# A minibinder on the edge of an acyl-CoA thioester hydrolase

A phenylalanine stands out from a helix of the target, an acyl-CoA thioester hydrolase, beside an exposed strand. The starting design, a 66-residue minibinder, lays a helix against this ring and pairs a strand of its own with the target's. All structures and binding effects described here are predicted by computation, and none has been measured in a laboratory.

Target sequence: MTMPVRTTLRVRYAETDQMGVVYYANYFVWCEIGRVEFFRQLGHDYKLMETEDDCHLPVVEANCRYRSPARYDEEIQIETRVTLLRGAVIKFSYRLLRAEPGRERLLAEAETVHVCVDKGMLKREMPEKYAAAIRQTIEERV

Starting binder: SRREQFRAAVEEMHELMRNAGELLGDADQGEDAHVTLRIDFDDDDDDDDDYKLVVEIVVDVDRDDN

Computed backbone of the complex, before any changes:
Amino acid sequence: MTMPVRTTLRVRYAETDQMGVVYYANYFVWCEIGRVEFFRQLGHDYKLMETEDDCHLPVVEANCRYRSPARYDEEIQIETRVTLLRGAVIKFSYRLLRAEPGRERLLAEAETVHVCVDKGMLKREMPEKYAAAIRQTIEERV
Amino acid sequence: SRREQFRAAVEEMHELMRNAGELLGDADQGEDAHVTLRIDFDDDDDDDDDYKLVVEIVVDVDRDDN
Repeated sequence: MTMPVRTTLRVRYAETDQMGVVYYANYFVWCEIGRVEFFRQLGHDYKLMETEDDCHLPVVEANCRYRSPARYDEEIQIETRVTLLRGAVIKFSYRLLRAEPGRERLLAEAETVHVCVDKGMLKREMPEKYAAAIRQTIEERV
Repeated sequence: SRREQFRAAVEEMHELMRNAGELLGDADQGEDAHVTLRIDFDDDDDDDDDYKLVVEIVVDVDRDDN
């Protein structure tokens, strides 16, 4: 069982159209927020990973299934987990949820696939300090 | 070079992700939609050993059952 990291945000006016409905483009931005917080909760600063360890994670695949809209001032939970870590490749899975009385409603499901590269865009393995921490979140991987 | 081509594909991927609403159009607020963006290494095109950005968009316009 993979352990998710949960991130809470409140929908800002700038993320919505004039009817108060969130533009779907912002869901990928929310995924990025979740991904950065995933590393932070593991004790790692995403910016320092790039600047001090020369480890960059460009997106090479992204998909999102949009289910329901979000609206201004709603509270959104972002569940972020790593579903695969192998060599230079890391996959994230996301669930975007709206808090409602007595439950959470699924707004979207997404995945992003990244390749770890240096600043010259040459593939490299994820540095062990990050990889080891991530593996501990992946309880049942083969 | 291959690295320059990969960097360009990555930059295009990021641009598409920031503008996903344009890919989905105006009519799919509140409707089910599925967007897939992928960078492929183009071994299938034997002419140029290049990276290509593959875009797939599916919109389910009759999905509003609530």

Each trial makes one or more swaps in the binder and is compared with the best design so far.

## The binder's helix and strand

Trial 1. Would the R3Y, M13W and R38K variant hurt the binder's predicted grip on the target?

Prediction: Yes, it would weaken binding greatly. Binder M13, in the helix, lies against target V59, V60 and E61, where a rigid tryptophan may not fit as flexible methionine does. Binder R3 only grazes target G120 and M121, and R38, on the strand, rests on target E61. The variant has no reliable pose, so no single swap can be blamed, and all are dropped.

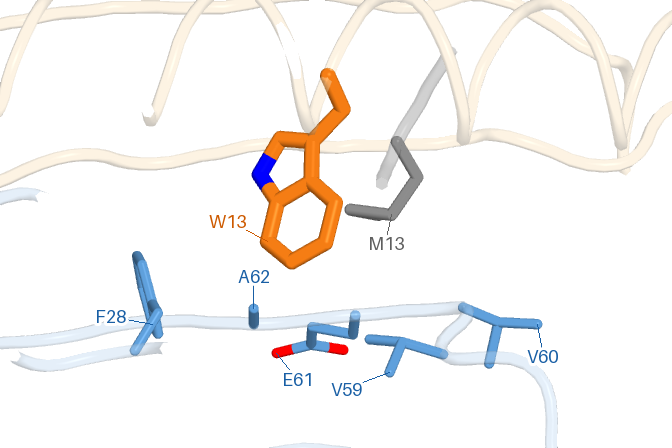
M13W, laid onto the earlier pose near target V59, V60 and E61, with the old side chain gray, the new one orange and target residues blue. In every panel, a dashed line is a polar contact in that particular model; the discussion ignores those that don't recur across predictions.

Trial 2. Is A20V expected to weaken or strengthen the grip?

Prediction: It strengthens it. In the binder's helix, A20 touches target A25 and F28, the protruding phenylalanine. Valine keeps both and reaches target Y24, probably filling this hydrophobic patch better, although binder A33 and V35 lose contact with the side of target Y66. A20V is carried forward.

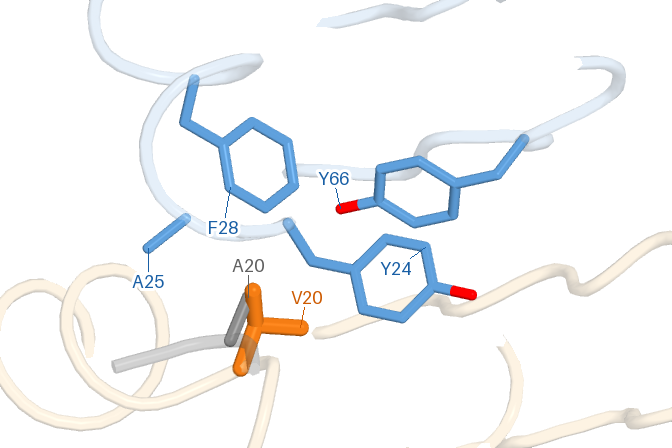
A20V beside target Y24, A25, F28 and Y66.

Trial 3. Predict the outcome of R3Q, V35P and L37W on complex formation.

Prediction: Complex formation is strongly disfavoured. Binder V35 and L37 make backbone hydrogen bonds with target C64 and A62, joining the two strands. Proline lacks the amide hydrogen used in such pairing, and tryptophan may crowd the interface. Either could explain why no dependable pose emerges, though the helix swap R3Q is not tested separately. None is kept.

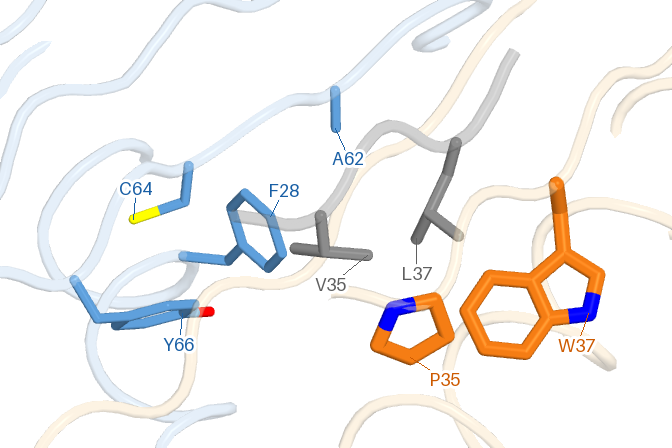
V35P and L37W, laid onto the earlier pose near target F28, A62, C64 and Y66.

Trial 4. Would V20Y hurt how the binder sticks in the model?

Prediction: Yes, it hurts. Tyrosine keeps target F28 but leaves Y24 and A25, reaching instead to target N63 and C64 and hydrogen-bonding to the C64 backbone. Binder A33 and V35 lose their backbone bonds to target Y66 and C64. The large ring appears to intrude on the strand pairing, so valine stays.

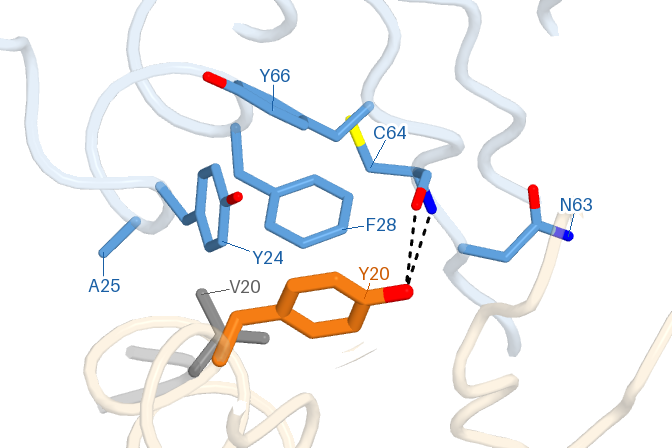
V20Y among target Y24, A25, F28, N63 and C64.

## Along the paired strands

Trial 5. Would R38Q hurt the binder's computed grip?

Prediction: No, binding should hold steady. Glutamine rests on target E61 as arginine does, suggesting that this strand position does not need a positive charge. Elsewhere, binder D60 gains a salt bridge to target R65, while binder D32 and H34 lose polar links to target R67 and R65. The swap is not retained.

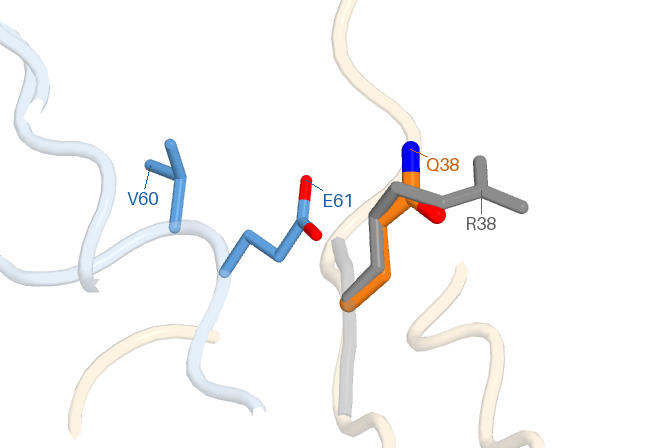
R38Q next to target V60 and E61.

Trial 6. Are T36I and I39Q together expected to weaken or strengthen the grip?

Prediction: They weaken it. Binder T36 touches target E61 and N63, whereas isoleucine touches only N63. At binder position 39, glutamine preserves both the backbone bond and the packing with target V60, but sets a polar amide against a hydrocarbon side chain. The salt bridge from binder D32 to target R67 also disappears. Either swap may be responsible, and both are discarded.

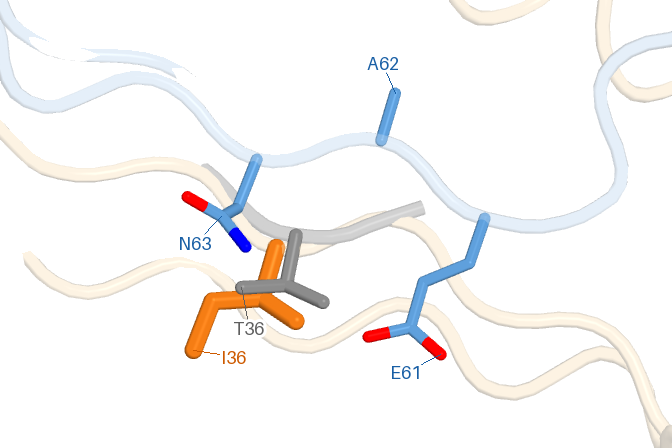
T36I opposite target E61, A62 and N63.

## The loop and the entry to the strand

Trial 7. Predict the outcome of A33F on complex formation.

Prediction: Complex formation is essentially unaffected. Binder A33, in the loop just before the strand, makes a backbone bond with target Y66. Phenylalanine keeps it and adds contact with target Y24 and Y66. There is evidently room for a ring, but the contacts do not explain why it brings no gain. Alanine stays.

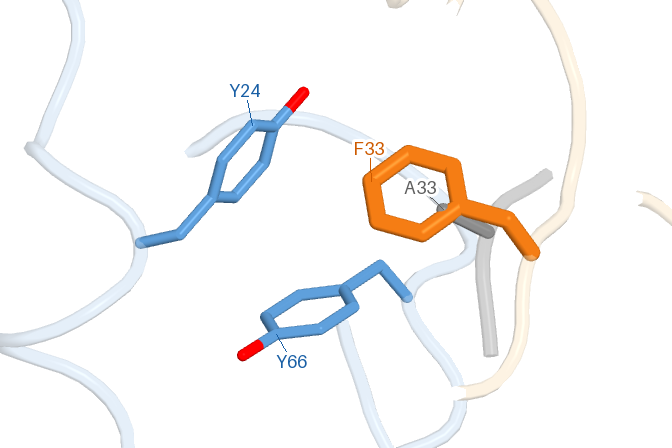
A33F beside target Y24 and Y66.

Trial 8. Would D32Y hurt how the modelled binder sticks?

Prediction: No, it likely has no real effect. This loop position gives up its salt bridge with target R67, and tyrosine instead leans on target R65 and hydrogen-bonds to it. Binder H34 loses its own bond to R65, while A33 gains packing on target Y66. The gains and losses may cancel, and the swap is left behind.

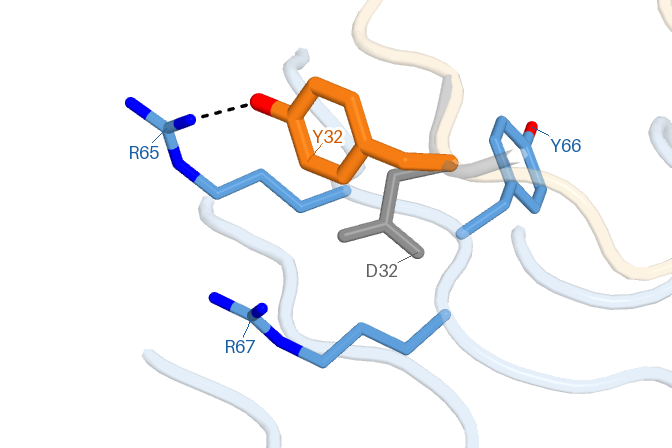
D32Y near target R65, Y66 and R67.

Trial 9. Would the D32N, L37K and D43N variant hurt the predicted grip?

Prediction: Yes, it would weaken binding severely. The loop swaps remove the charges behind two salt bridges, binder D32 with target R67 and binder D43 with target K123. L37K puts a charge in the middle of the paired strand, opposite target A62. Since D32Y loses the first bridge harmlessly, lysine is a plausible culprit, but the variant yields no trustworthy pose to check. All three swaps are dropped.

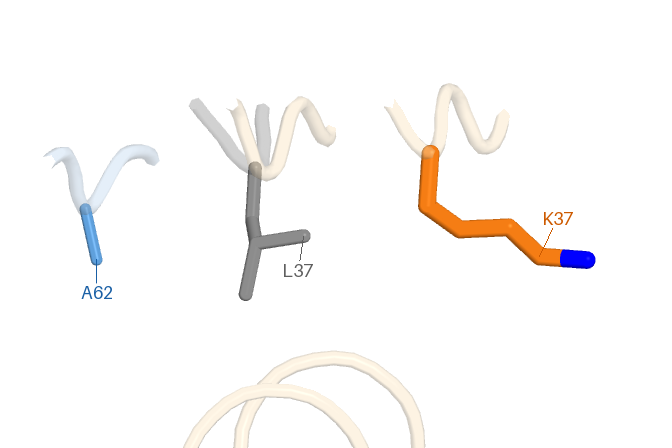
L37K, laid onto the earlier pose opposite target A62.

Trial 10. Are R3E, G30F and H34D expected to weaken or strengthen the grip?

Prediction: They strengthen it. Binder H34 touches target C64 and R65 and hydrogen-bonds to R65. Aspartate keeps only the packing on R65 but forms a salt bridge with target R67, a natural match for this positive patch. In the helix, E3 settles against target M121 and L122, which R3 only brushes. Loop position 30 has no lasting target contact before or after. The credit cannot be divided, and all three swaps are carried forward.

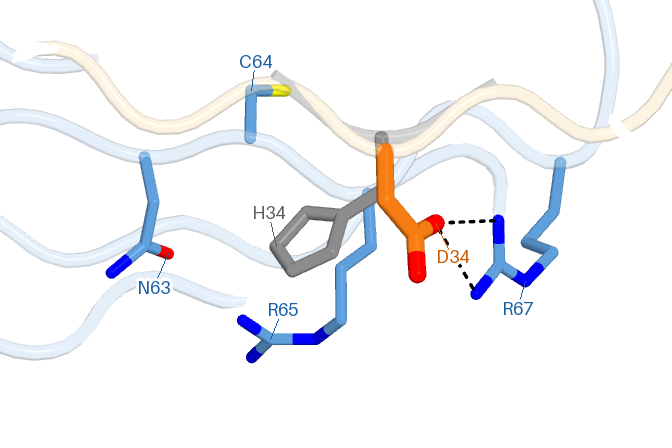
H34D near target N63, C64, R65 and R67.

Trial 11. Predict the outcome of A33Q and L37Q on complex formation.

Prediction: Complex formation is heavily disfavoured. The original binder residues make backbone bonds with target Y66 and A62, which glutamine could in principle also make, yet no convincing pose is found. Tryptophan, lysine and glutamine at position 37 have each appeared in a sharp decline, always alongside other swaps. Leucine may be needed for nonpolar packing that supports the strand. Neither swap is kept.

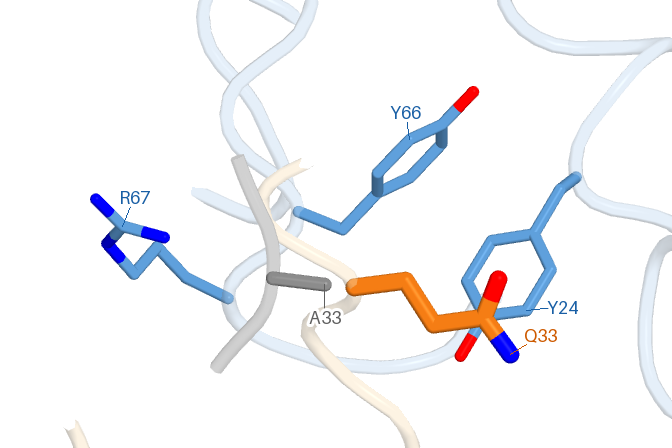
A33Q, laid onto the earlier pose near target Y24, Y66 and R67.

## Around the target's aromatic rings and arginines

Trial 12. Would M17L, A33P and V35I hurt how the binder sticks in the model?

Prediction: No, they likely make little difference. In the binder's helix, M17 spans target F28, V59 and A62, while the shorter leucine reaches only F28. P33 retains the backbone bond with target Y66, presumably through its carbonyl, and packs against that residue. I35 keeps the backbone bond with target C64. Small effects may offset one another, and the best design so far is unchanged.

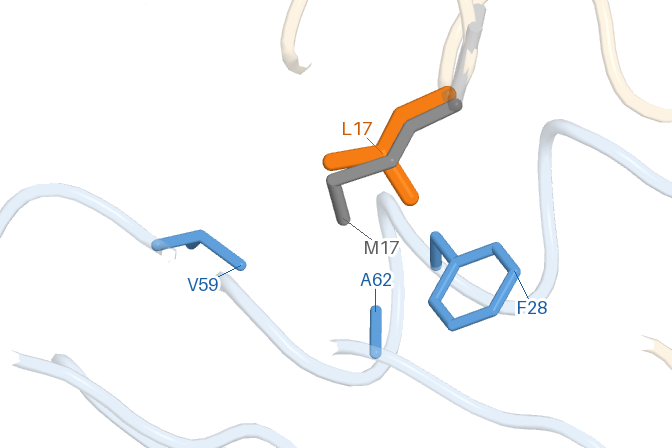
M17L beside target F28, V59 and A62.

Trial 13. Would the A33P and D34E variant hurt the computed grip?

Prediction: No, it would improve it. Proline again adds packing on target Y66 and may stiffen the entry to the strand. Glutamate, longer than aspartate, moves the salt bridge from target R67 to R65 and hydrogen-bonds to target N63. Binder V35 and T36 also gain hydrogen bonds to N63. This polar network could explain the gain, but neither swap is tested alone. Both are carried forward.

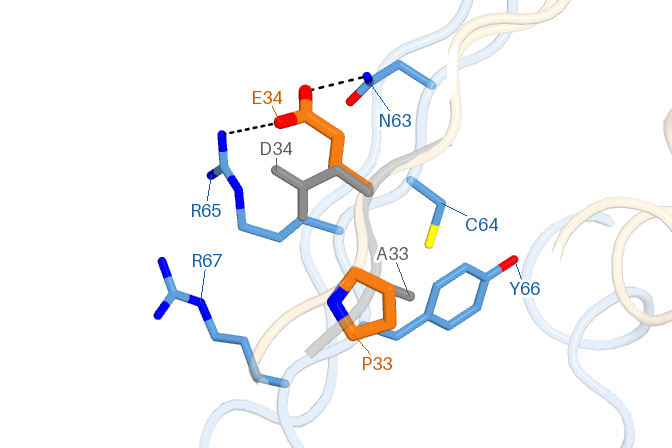
D34E and A33P along target N63, C64, R65, Y66 and R67.

Trial 14. Are V35I and D45T expected to weaken or strengthen the grip?

Prediction: Neither, as the grip barely changes. Isoleucine, like valine, is branched and suits a strand, and it preserves the binder's backbone bonds to target N63 and C64. Binder loop position 45 makes no stable target contact with either side chain. The swaps are not adopted.

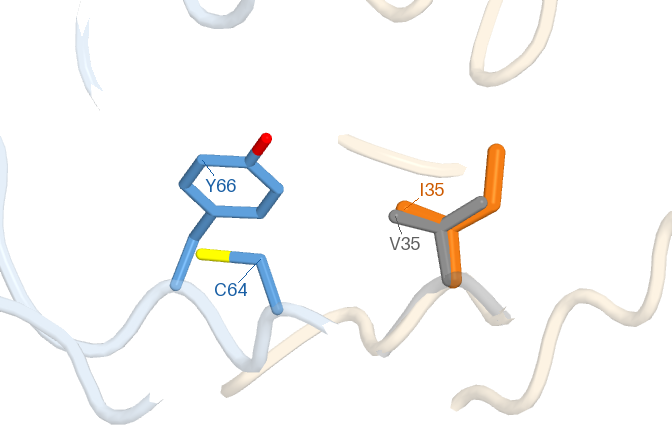
V35I near target C64 and Y66.

Trial 15. Predict the outcome of E3R, M17I and E34Q on complex formation.

Prediction: Complex formation stays about the same. Binder R3 returns to merely brushing target G120, M121 and L122. I17 keeps target F28 and A62 but loses V59. Q34 still lies on target R65, though the salt bridge and the hydrogen bonds to target N63 vanish. The contacts do not explain why this costs so little, which cautions against treating either glutamate as essential. None of the swaps is kept.

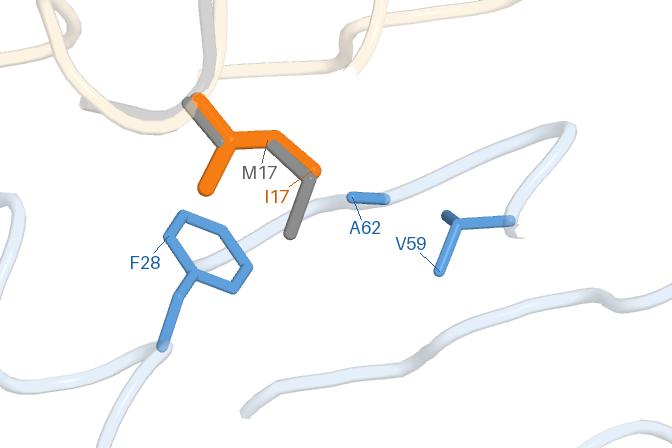
M17I beside target F28, V59 and A62.

Trial 16. Would M17L and V35I hurt how the modelled binder sticks?

Prediction: No, there is likely no real effect. Binder L17 gives up target V59 and A62 but holds F28, and I35 keeps the backbone bonds to target N63 and C64. Every residue tried at position 17 touches F28, which may be the contact that matters most there. The pair is not retained.

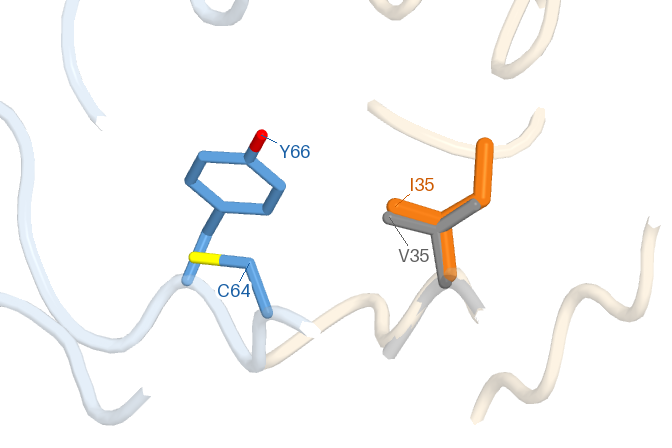
V35I shown with target C64 and Y66.

## What this target wants from a binder

The best design overall comes from trial 13 and differs from the start by R3E, A20V, G30F, A33P and H34E. It has a confidently modelled interface and is predicted to bind far better than the starting design.

Final binder: SREEQFRAAVEEMHELMRNVGELLGDADQFEDPEVTLRIDFDDDDDDDDDYKLVVEIVVDVDRDDN

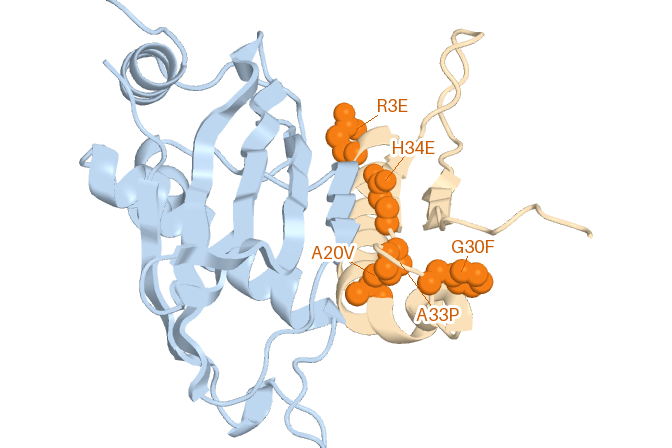
The whole final complex, with the target pale blue, the binder pale orange and side chains that differ from the start as orange spheres.

The predictions favor a binder strand and loop whose backbone at positions 33, 35, 37 and 39 pairs with target Y66, C64, A62 and V60. Valine or isoleucine suits position 35, and leucine at 37 and isoleucine at 39 are the safest choices. Proline fits at loop position 33, where target Y66 offers a surface to rest on.

On the binder's helix, they favor nonpolar side chains of moderate size. Valine at 20 fits target Y24, A25 and F28, the only gain traced to a single swap, and methionine, leucine or isoleucine at 17 also covers F28. Binder F6, V10 and M13 extend this face over target P58, V59, V60 and M121. Near target N63, R65 and R67, acidic residues at binder positions 32 and 34 accompany the best results, although no individual salt bridge appears indispensable.

The predictions argue against tyrosine at binder position 20. With less certainty, because these swaps come in groups, they also argue against tryptophan at 13, proline at 35, bulky or polar replacements at 37, and isoleucine at 36 combined with glutamine at 39.